The target is a ferritin-like domain-containing protein from Bacteroidota.

Target sequence: MKKTQSDAHHQGNGHSAKKKSDVAHGLHALFVNELRDIYWAENALTKAIPGMIKNATSKELVAALTGHLEETKEQVTRLEEVFSLFNEKVEGKKCEAMAGLIKEAEEIMENTEKGTVRDAGIILAAQKVEHYEIATYGTLLSFAKTLGEDEAADLLQKSLSEEMGADVKLTEIAEAHINEDAMEAA

Starting binder sequence: NEELVRFIQAGLTLPVDPNDPLIFKFSGNIYVLIYADGEVIVVDKKESEVSFFDKATDEFLTEEEYEALQ

Predicted complex (target, then binder):
Amino acid sequence: MKKTQSDAHHQGNGHSAKKKSDVAHGLHALFVNELRDIYWAENALTKAIPGMIKNATSKELVAALTGHLEETKEQVTRLEEVFSLFNEKVEGKKCEAMAGLIKEAEEIMENTEKGTVRDAGIILAAQKVEHYEIATYGTLLSFAKTLGEDEAADLLQKSLSEEMGADVKLTEIAEAHINEDAMEAA
Amino acid sequence: NEELVRFIQAGLTLPVDPNDPLIFKFSGNIYVLIYADGEVIVVDKKESEVSFFDKATDEFLTEEEYEALQ
Repeated sequence: MKKTQSDAHHQGNGHSAKKKSDVAHGLHALFVNELRDIYWAENALTKAIPGMIKNATSKELVAALTGHLEETKEQVTRLEEVFSLFNEKVEGKKCEAMAGLIKEAEEIMENTEKGTVRDAGIILAAQKVEHYEIATYGTLLSFAKTLGEDEAADLLQKSLSEEMGADVKLTEIAEAHINEDAMEAA
Repeated sequence: NEELVRFIQAGLTLPVDPNDPLIFKFSGNIYVLIYADGEVIVVDKKESEVSFFDKATDEFLTEEEYEALQ
């Protein structure tokens, strides 16, 4: 029984034999699986944010998205450090949730005219992304603490705090004037 | 700012992947984004200021000025 991935051709495994190597057998394995998911997600997000920046009109929104892009690139590097602390290979696993959130963001931008309505839509999409990341980093932080991995917990806490700050900033920008200006753009 | 202009001009010599715009940190608060279509956005993160680089004149434009040229 290899508990290893990729060894899909042995042992009596019922209907999900190929998937046995993907089954998390403890908290450590679940943690590593979720690290790979968020690693993919953060990398995908670094490629999506520049399009949001180009589509935004409000200078405050552009500045916030630019700053968060830098944070997100740092978070990718920080996740690589977490993998190292666990002696695990750095690799991503497609995050279907983030892929869907990015697709929805693209649809919003395609279906709005440039201006304050599009800005409101970008904030909507970006806050969904932030809340997904807050949920994920919050859980990973809790797992790391439970596993006794204090250095990993410190790194994950920093990323969680950054995502929470990004969410607050987006709310402040929307509520300062963008949502009201978008209503009047009709 | 001649130093920023030279920095941008150096960045413009690099190939740009349509799916991965170039992003450079000029200083602690100033970012330069270079898109595959040649658009260059300069962002002051601290002051929440945005300008566009006009490659023809080496000048920095507001969004209104930039859109007037389009």

All structures and binding effects described here come from computation, not from measurement.

## Mutant 1: L33V and E49P

In the binder's second strand, L33 rests against target I53, while E49 in the fourth forms a salt bridge with target K59. What happens when L33V and E49P are made together?

Prediction: Computed binding goes down sharply, and no reliable bound arrangement emerges. Valine has less reach, and proline removes both a charge and the backbone NH used in strand pairing, so either could be responsible. The starting sequence remains the working design.

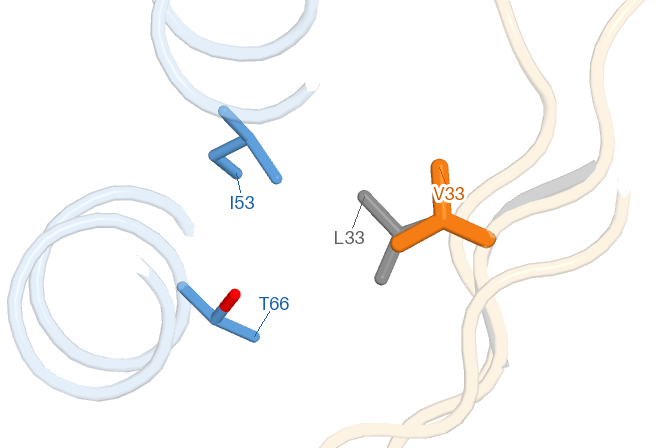
L33V overlaid on the earlier pose, with the old side chain gray, the new one orange, and target I53 and T66 blue. Each close-up shows one of several predicted models, with close polar atoms joined by dashes; the description keeps to bonds found in a majority of the models.

## Mutant 2: S48E

Binder S48, in the fourth strand, lies against target E60. How does S48E fare, placing one glutamate beside another?

Prediction: The substitution is predicted to be beneficial. E48 contacts target E60 and A63 and forms a salt bridge with target K169, gains that probably outweigh the repulsion between like charges. S48E enters the working design.

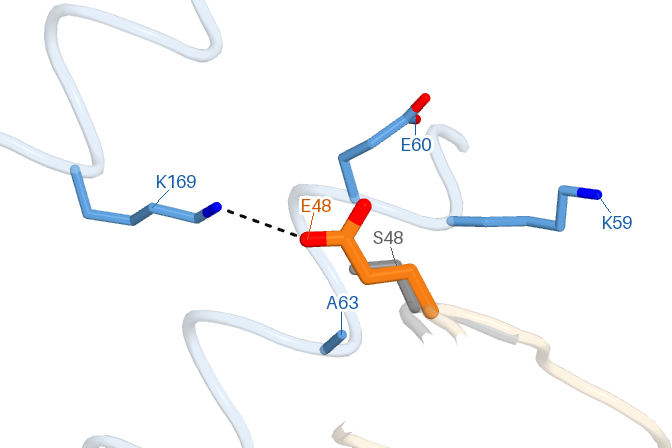
S48E with target K59, E60, A63 and K169.

## Mutant 3: E48F

Binder E48 now touches target E60 and A63 and pairs with target K169. What does E48F do by exchanging its charge for an aromatic ring?

Prediction: Predicted affinity falls steeply, and the binder's placement becomes uncertain. Phenylalanine cannot form the salt bridge, and its bulky, nonpolar ring likely suits these charged surroundings poorly. E48 stays.

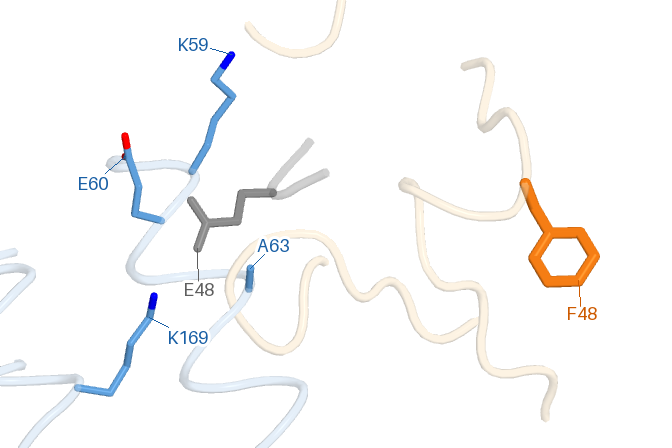
E48F overlaid on the earlier pose, near target K59, E60, A63 and K169.

## Mutant 4: E39L

From the third strand, binder E39 makes a salt bridge with target K54, as does binder D37. With two acids serving one lysine, what is the effect of E39L?

Prediction: Computed binding goes down, with no dependable model of the new contacts. Leucine has no charge to offer the lysine, and D37 alone apparently does not compensate. E39 is kept.

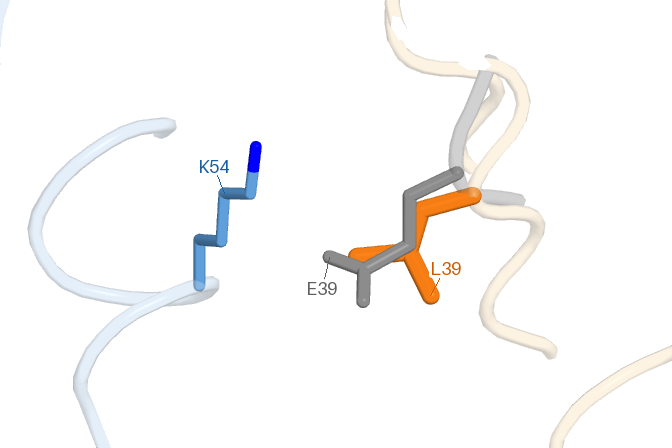
E39L beside target K54.

## Mutant 5: Y31S

Binder Y31, in the second strand, leans on target T66 and E70 and hydrogen-bonds to the latter. What follows when Y31S removes the ring but keeps a hydroxyl?

Prediction: Predicted affinity rises greatly, and Y31S joins the working design. Serine still hydrogen-bonds to target E70. Binder I23 and K25 now settle against that glutamate, K25 moves its salt bridge from target E70 to E74, and binder L33 loosens from target I53. The ring may have been crowding its neighbours at the target helix.

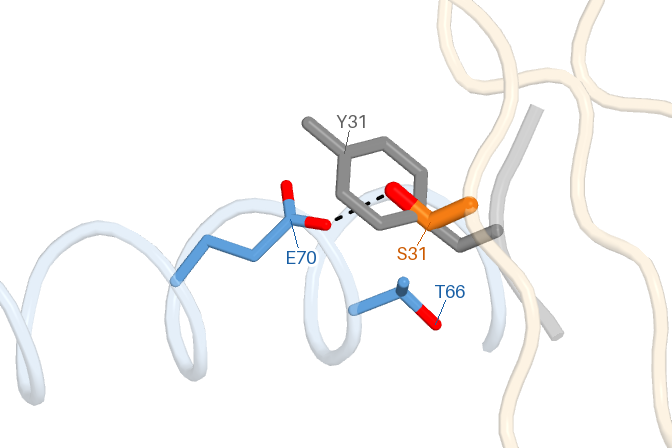
Y31S with target T66 and E70.

## Mutant 6: Y35Q

Further along that strand, binder Y35 contacts target P50 and K54 and hydrogen-bonds to the P50 backbone. How does this tyrosine respond to Y35Q?

Prediction: The change is predicted to be strongly deleterious, leaving no well-defined complex. Glutamine can donate a hydrogen bond, but probably cannot reproduce the ring's reach and flat packing surface. Y35 remains.

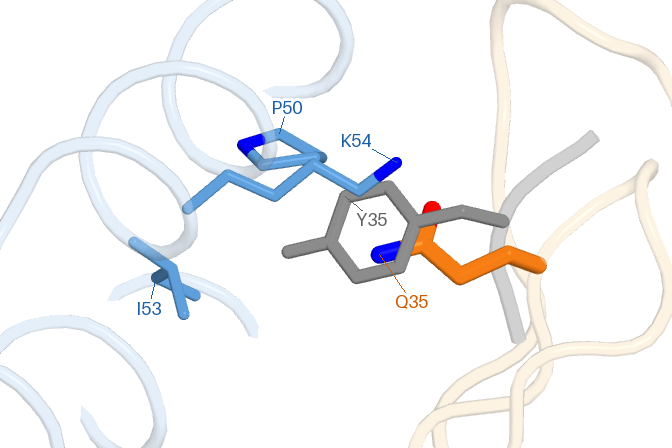
Y35Q with target P50, I53 and K54.

## Mutant 7: K45M

In the working design, binder loop residue K45 lies along target T66 and E70 and forms a salt bridge with E70. What comes of K45M, similar in length but uncharged?

Prediction: Predicted affinity falls, so lysine stays. Methionine keeps the contact with target T66 but loses E70, and binder K25 switches its salt bridge from target E74 to E70. The missing positive charge is a likely cause.

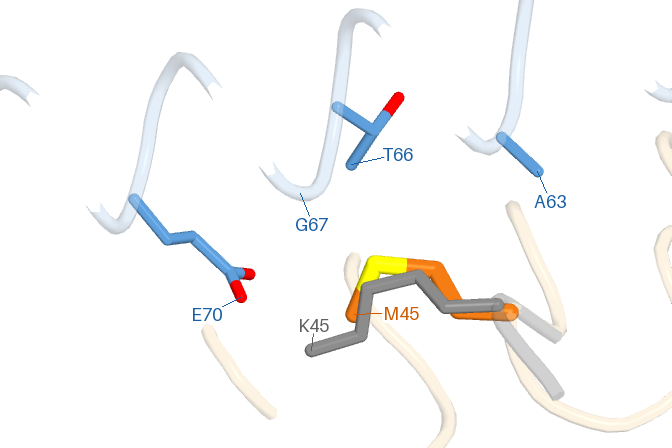
K45M with target A63, T66, G67 and E70.

## Mutant 8: N29S

Binder N29 sits in a loop and makes no consistent contact with the target. Does N29S make a difference?

Prediction: It is predicted to be roughly neutral. Serine also finds no regular partner on the target, which probably explains why so little changes. The working design keeps N29.

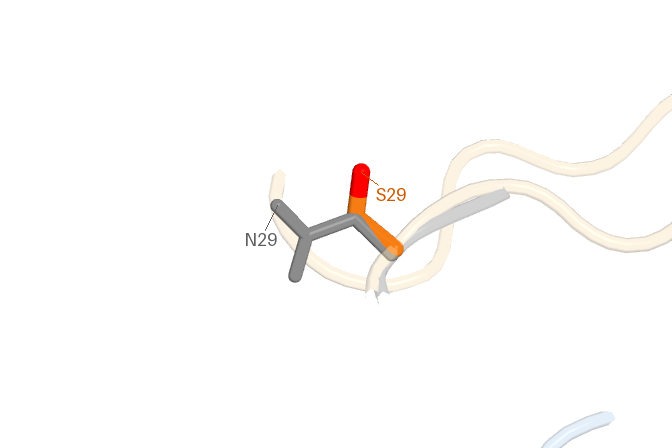
N29S, with no target residue near enough to be drawn.

## Mutant 9: P21L

In another binder loop, P21 sits against target P50. What does the larger, more flexible side chain of P21L bring?

Prediction: Computed binding drops a long way, and the binder cannot be placed with confidence. Proline restricts the backbone, so it may shape this loop as well as provide a compact contact. P21 is retained.

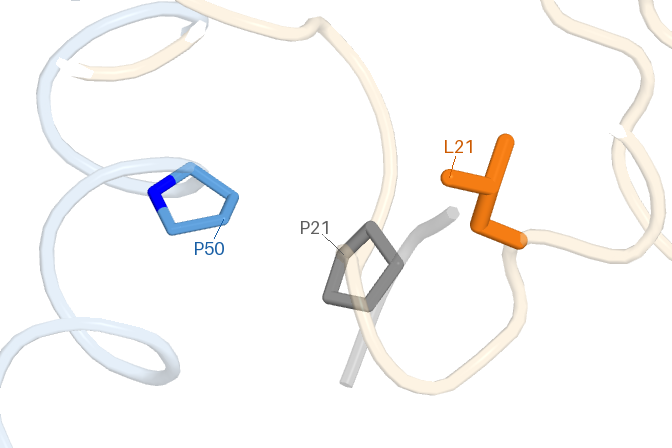
P21L overlaid on the earlier pose, beside target P50.

## Mutant 10: V43L and D44Y

In the third strand, binder V43 nestles among target V62, A63 and T66, while binder D44 only grazes A63. How does enlarging both, through V43L and D44Y, turn out?

Prediction: The pair is predicted to be highly deleterious and is set aside. No trustworthy complex is available to explain why. Leucine might overfill the space against the helix, or tyrosine might intrude, but their effects cannot be separated.

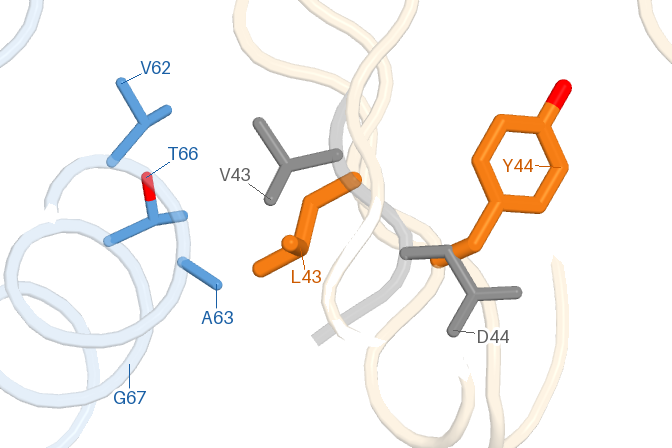
V43L and D44Y with target V62, A63, T66 and G67.

## Mutant 11: F24T and K45R

Binder F24, in the first strand, has no persistent target contact, whereas binder K45 touches target T66 and pairs with target E70. What is the result of F24T with K45R?

Prediction: Predicted affinity falls sharply, and neither is kept. R45 preserves the lysine's contacts, T24 stays clear of the target, and binder K25 trades its salt bridge with target E74 for one with E70. These contacts do not explain so large a loss. F24 may support the binder's own fold, though this mutant does not isolate it.

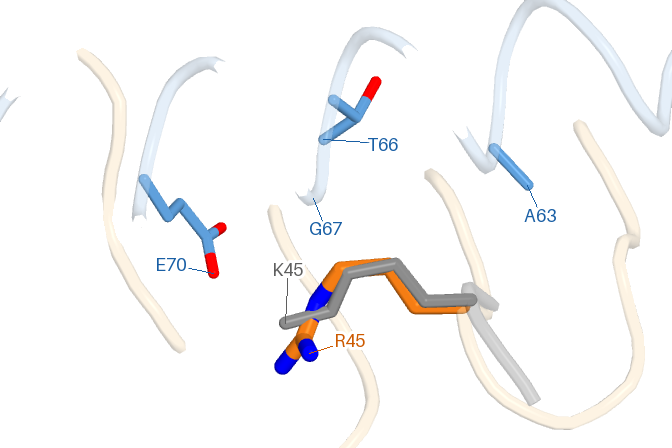
K45R with target A63, T66, G67 and E70.

## Mutant 12: D44T and E48D

Binder D44 brushes target A63, and binder E48 contacts target E60 and A63 while bridging to K169. What if D44T removes one acid and E48D shortens the other?

Prediction: Computed binding goes far down, with no settled binding position. Aspartate may be too short to reach target K169 while still being repelled by E60, although D44T could also contribute. The working design is unchanged.

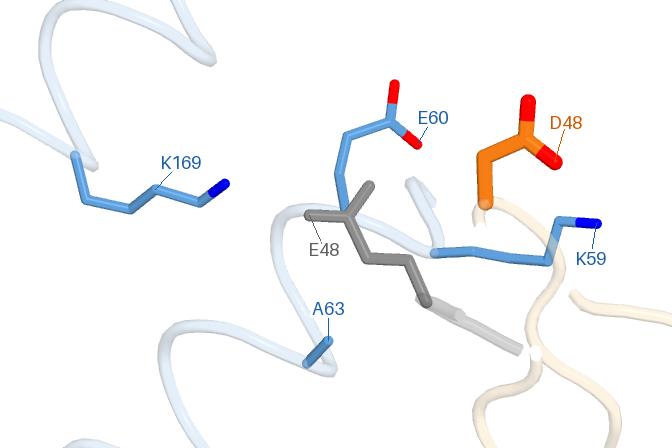
E48D overlaid on the earlier pose, near target K59, E60, A63 and K169.

## Mutant 13: N19D and V50W

Binder loop residue N19 just reaches target K47, and binder V50, in the fourth strand, rests on target K59 and V62. How do the added charge of N19D and the added bulk of V50W play out?

Prediction: Together they are predicted to be very deleterious, and both are dropped. D19 still only skims target K47, W50 meets the same partners as valine, and binder E49 gains packing against target K59. The contacts give no clear reason, though tryptophan may fit with strain.

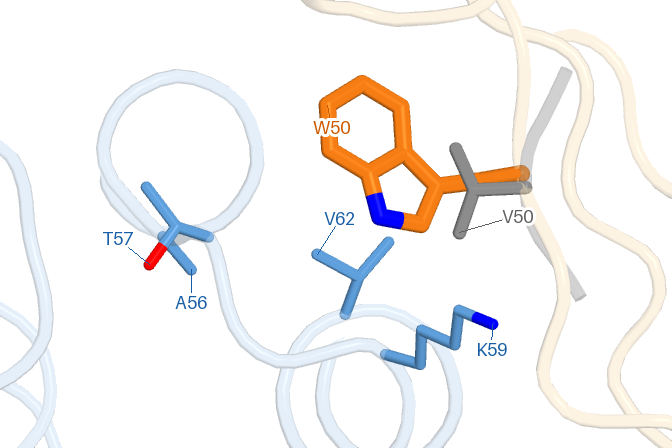
V50W with target A56, T57, K59 and V62.

## Mutant 14: K45N

Binder K45 offers its long chain to target T66 and its charge to target E70. How does the short, polar side chain of K45N compare?

Prediction: Predicted affinity falls a great deal, so K45 stays. Asparagine makes only glancing contact with target A63, T66 and G67. Binder I23 and S31 lose their contacts with target E70, and binder K25 loses its bridge to target E74. Alongside K45M, this suggests that both length and charge matter.

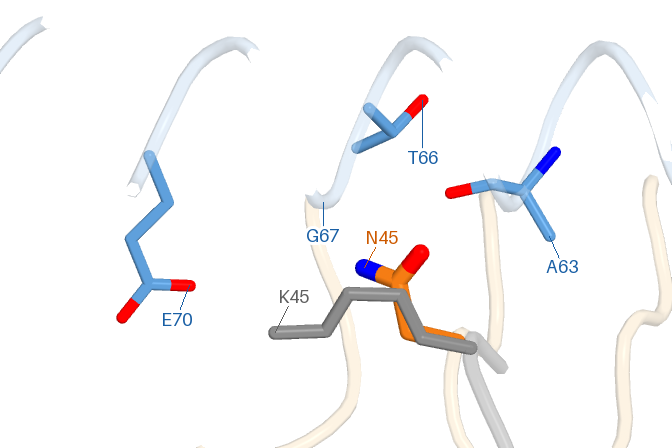
K45N with target A63, T66, G67 and E70.

## Mutant 15: L33H

Binder L33 now makes only light contact with target I53, T66 and L69. What does L33H do in this spot?

Prediction: Computed binding goes down heavily, and the model finds no convincing complex. A polar ring probably suits this largely hydrophobic patch poorly, or it may disturb the binder's sheet. Leucine is kept.

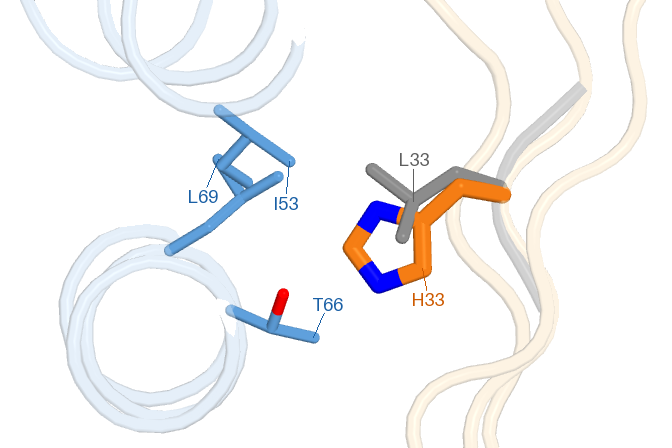
L33H overlaid on the earlier pose, near target I53, T66 and L69.

## Mutant 16: K25N

From the first strand, binder K25 lies across target E70 and forms a salt bridge with target E74. What happens with the neutral amide of K25N?

Prediction: There is a large fall in predicted affinity, and K25 remains. Asparagine hydrogen-bonds to target E70 but makes no salt bridge, and binder K45 loses its packing against target T66 and E70. This acidic patch appears to favor a long, positive side chain.

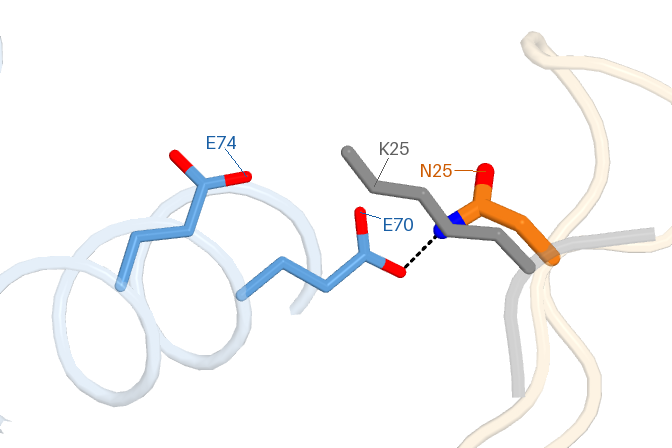
K25N with target E70 and E74.

## Mutant 17: I23F and E63R

Binder I23, in the first strand, contacts target L69, E70 and K73, while binder E63, in the second helix, scarcely meets target T57 and K114. What do I23F and E63R do together?

Prediction: Computed binding goes up, and both enter the working design. F23 keeps isoleucine's partners and adds target T66. R63 hydrogen-bonds to the backbone of target A56 and rests on T57, despite the nearby positive charge of target K114.

Elsewhere, binder D20 gains contact with target K47, and binder L33 with target P50. Binder K25 shifts its salt bridge from target E74 to E70, while binder S31 loses its hydrogen bond to E70 and binder K45 its packing there. Broader packing and the backbone hydrogen bond may both help, but neither substitution can be credited alone.

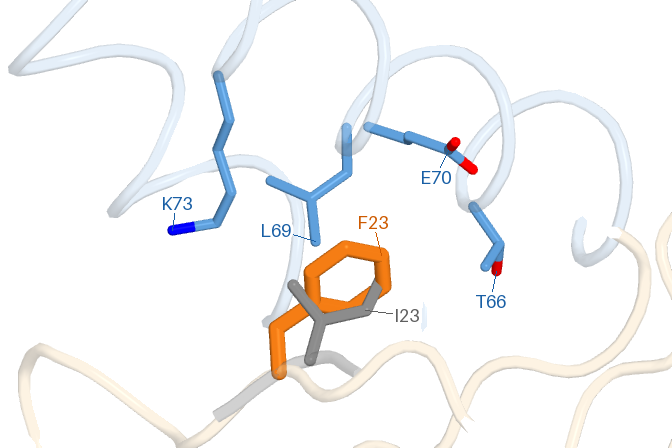
I23F with target T66, L69, E70 and K73.

## What the target favors

The best design in the series carries I23F, Y31S, S48E and E63R. Its predicted binding is far better than that of the start, and its interface is modelled with confidence.

Final binder sequence: NEELVRFIQAGLTLPVDPNDPLFFKFSGNISVLIYADGEVIVVDKKEEEVSFFDKATDEFLTREEYEALQ

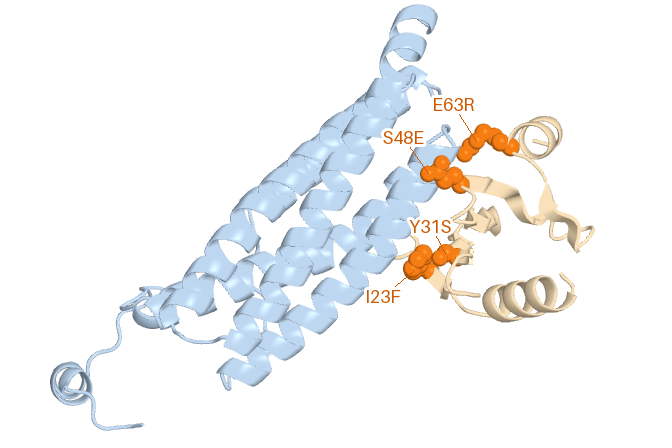
The whole final complex, with the target pale blue, the binder pale orange, and side chains that differ from the start as orange spheres.

The predictions favor a binder sheet that lays hydrophobic side chains along the target's helices. Binder P21, L33 and Y35 gather around target P50, with the tyrosine also hydrogen-bonding to its backbone. Compact valines at binder positions 43 and 50 cover the area around target V62, and binder F23 spans target T66 to K73. At binder position 31, small serine is much preferred to tyrosine.

Around this packing, the predictions favor complementary charges with enough reach. Binder D37 and E39 pair with target K54, binder E49 with target K59, and binder E48 with target K169, while binder K25 and K45 face the target's acidic patch at E70 and E74. Binder R63 extends the interface to the target loop at A56 and T57, though its predicted benefit is seen only together with F23.

They argue against neutralizing binder positions 25, 39, 45 or 48, replacing P21 with leucine or Y35 with glutamine, and putting a polar ring at position 33. Extra bulk at 43 or 50, a shorter acid at 48 and proline at 49 also look risky, although each appears only alongside a second substitution.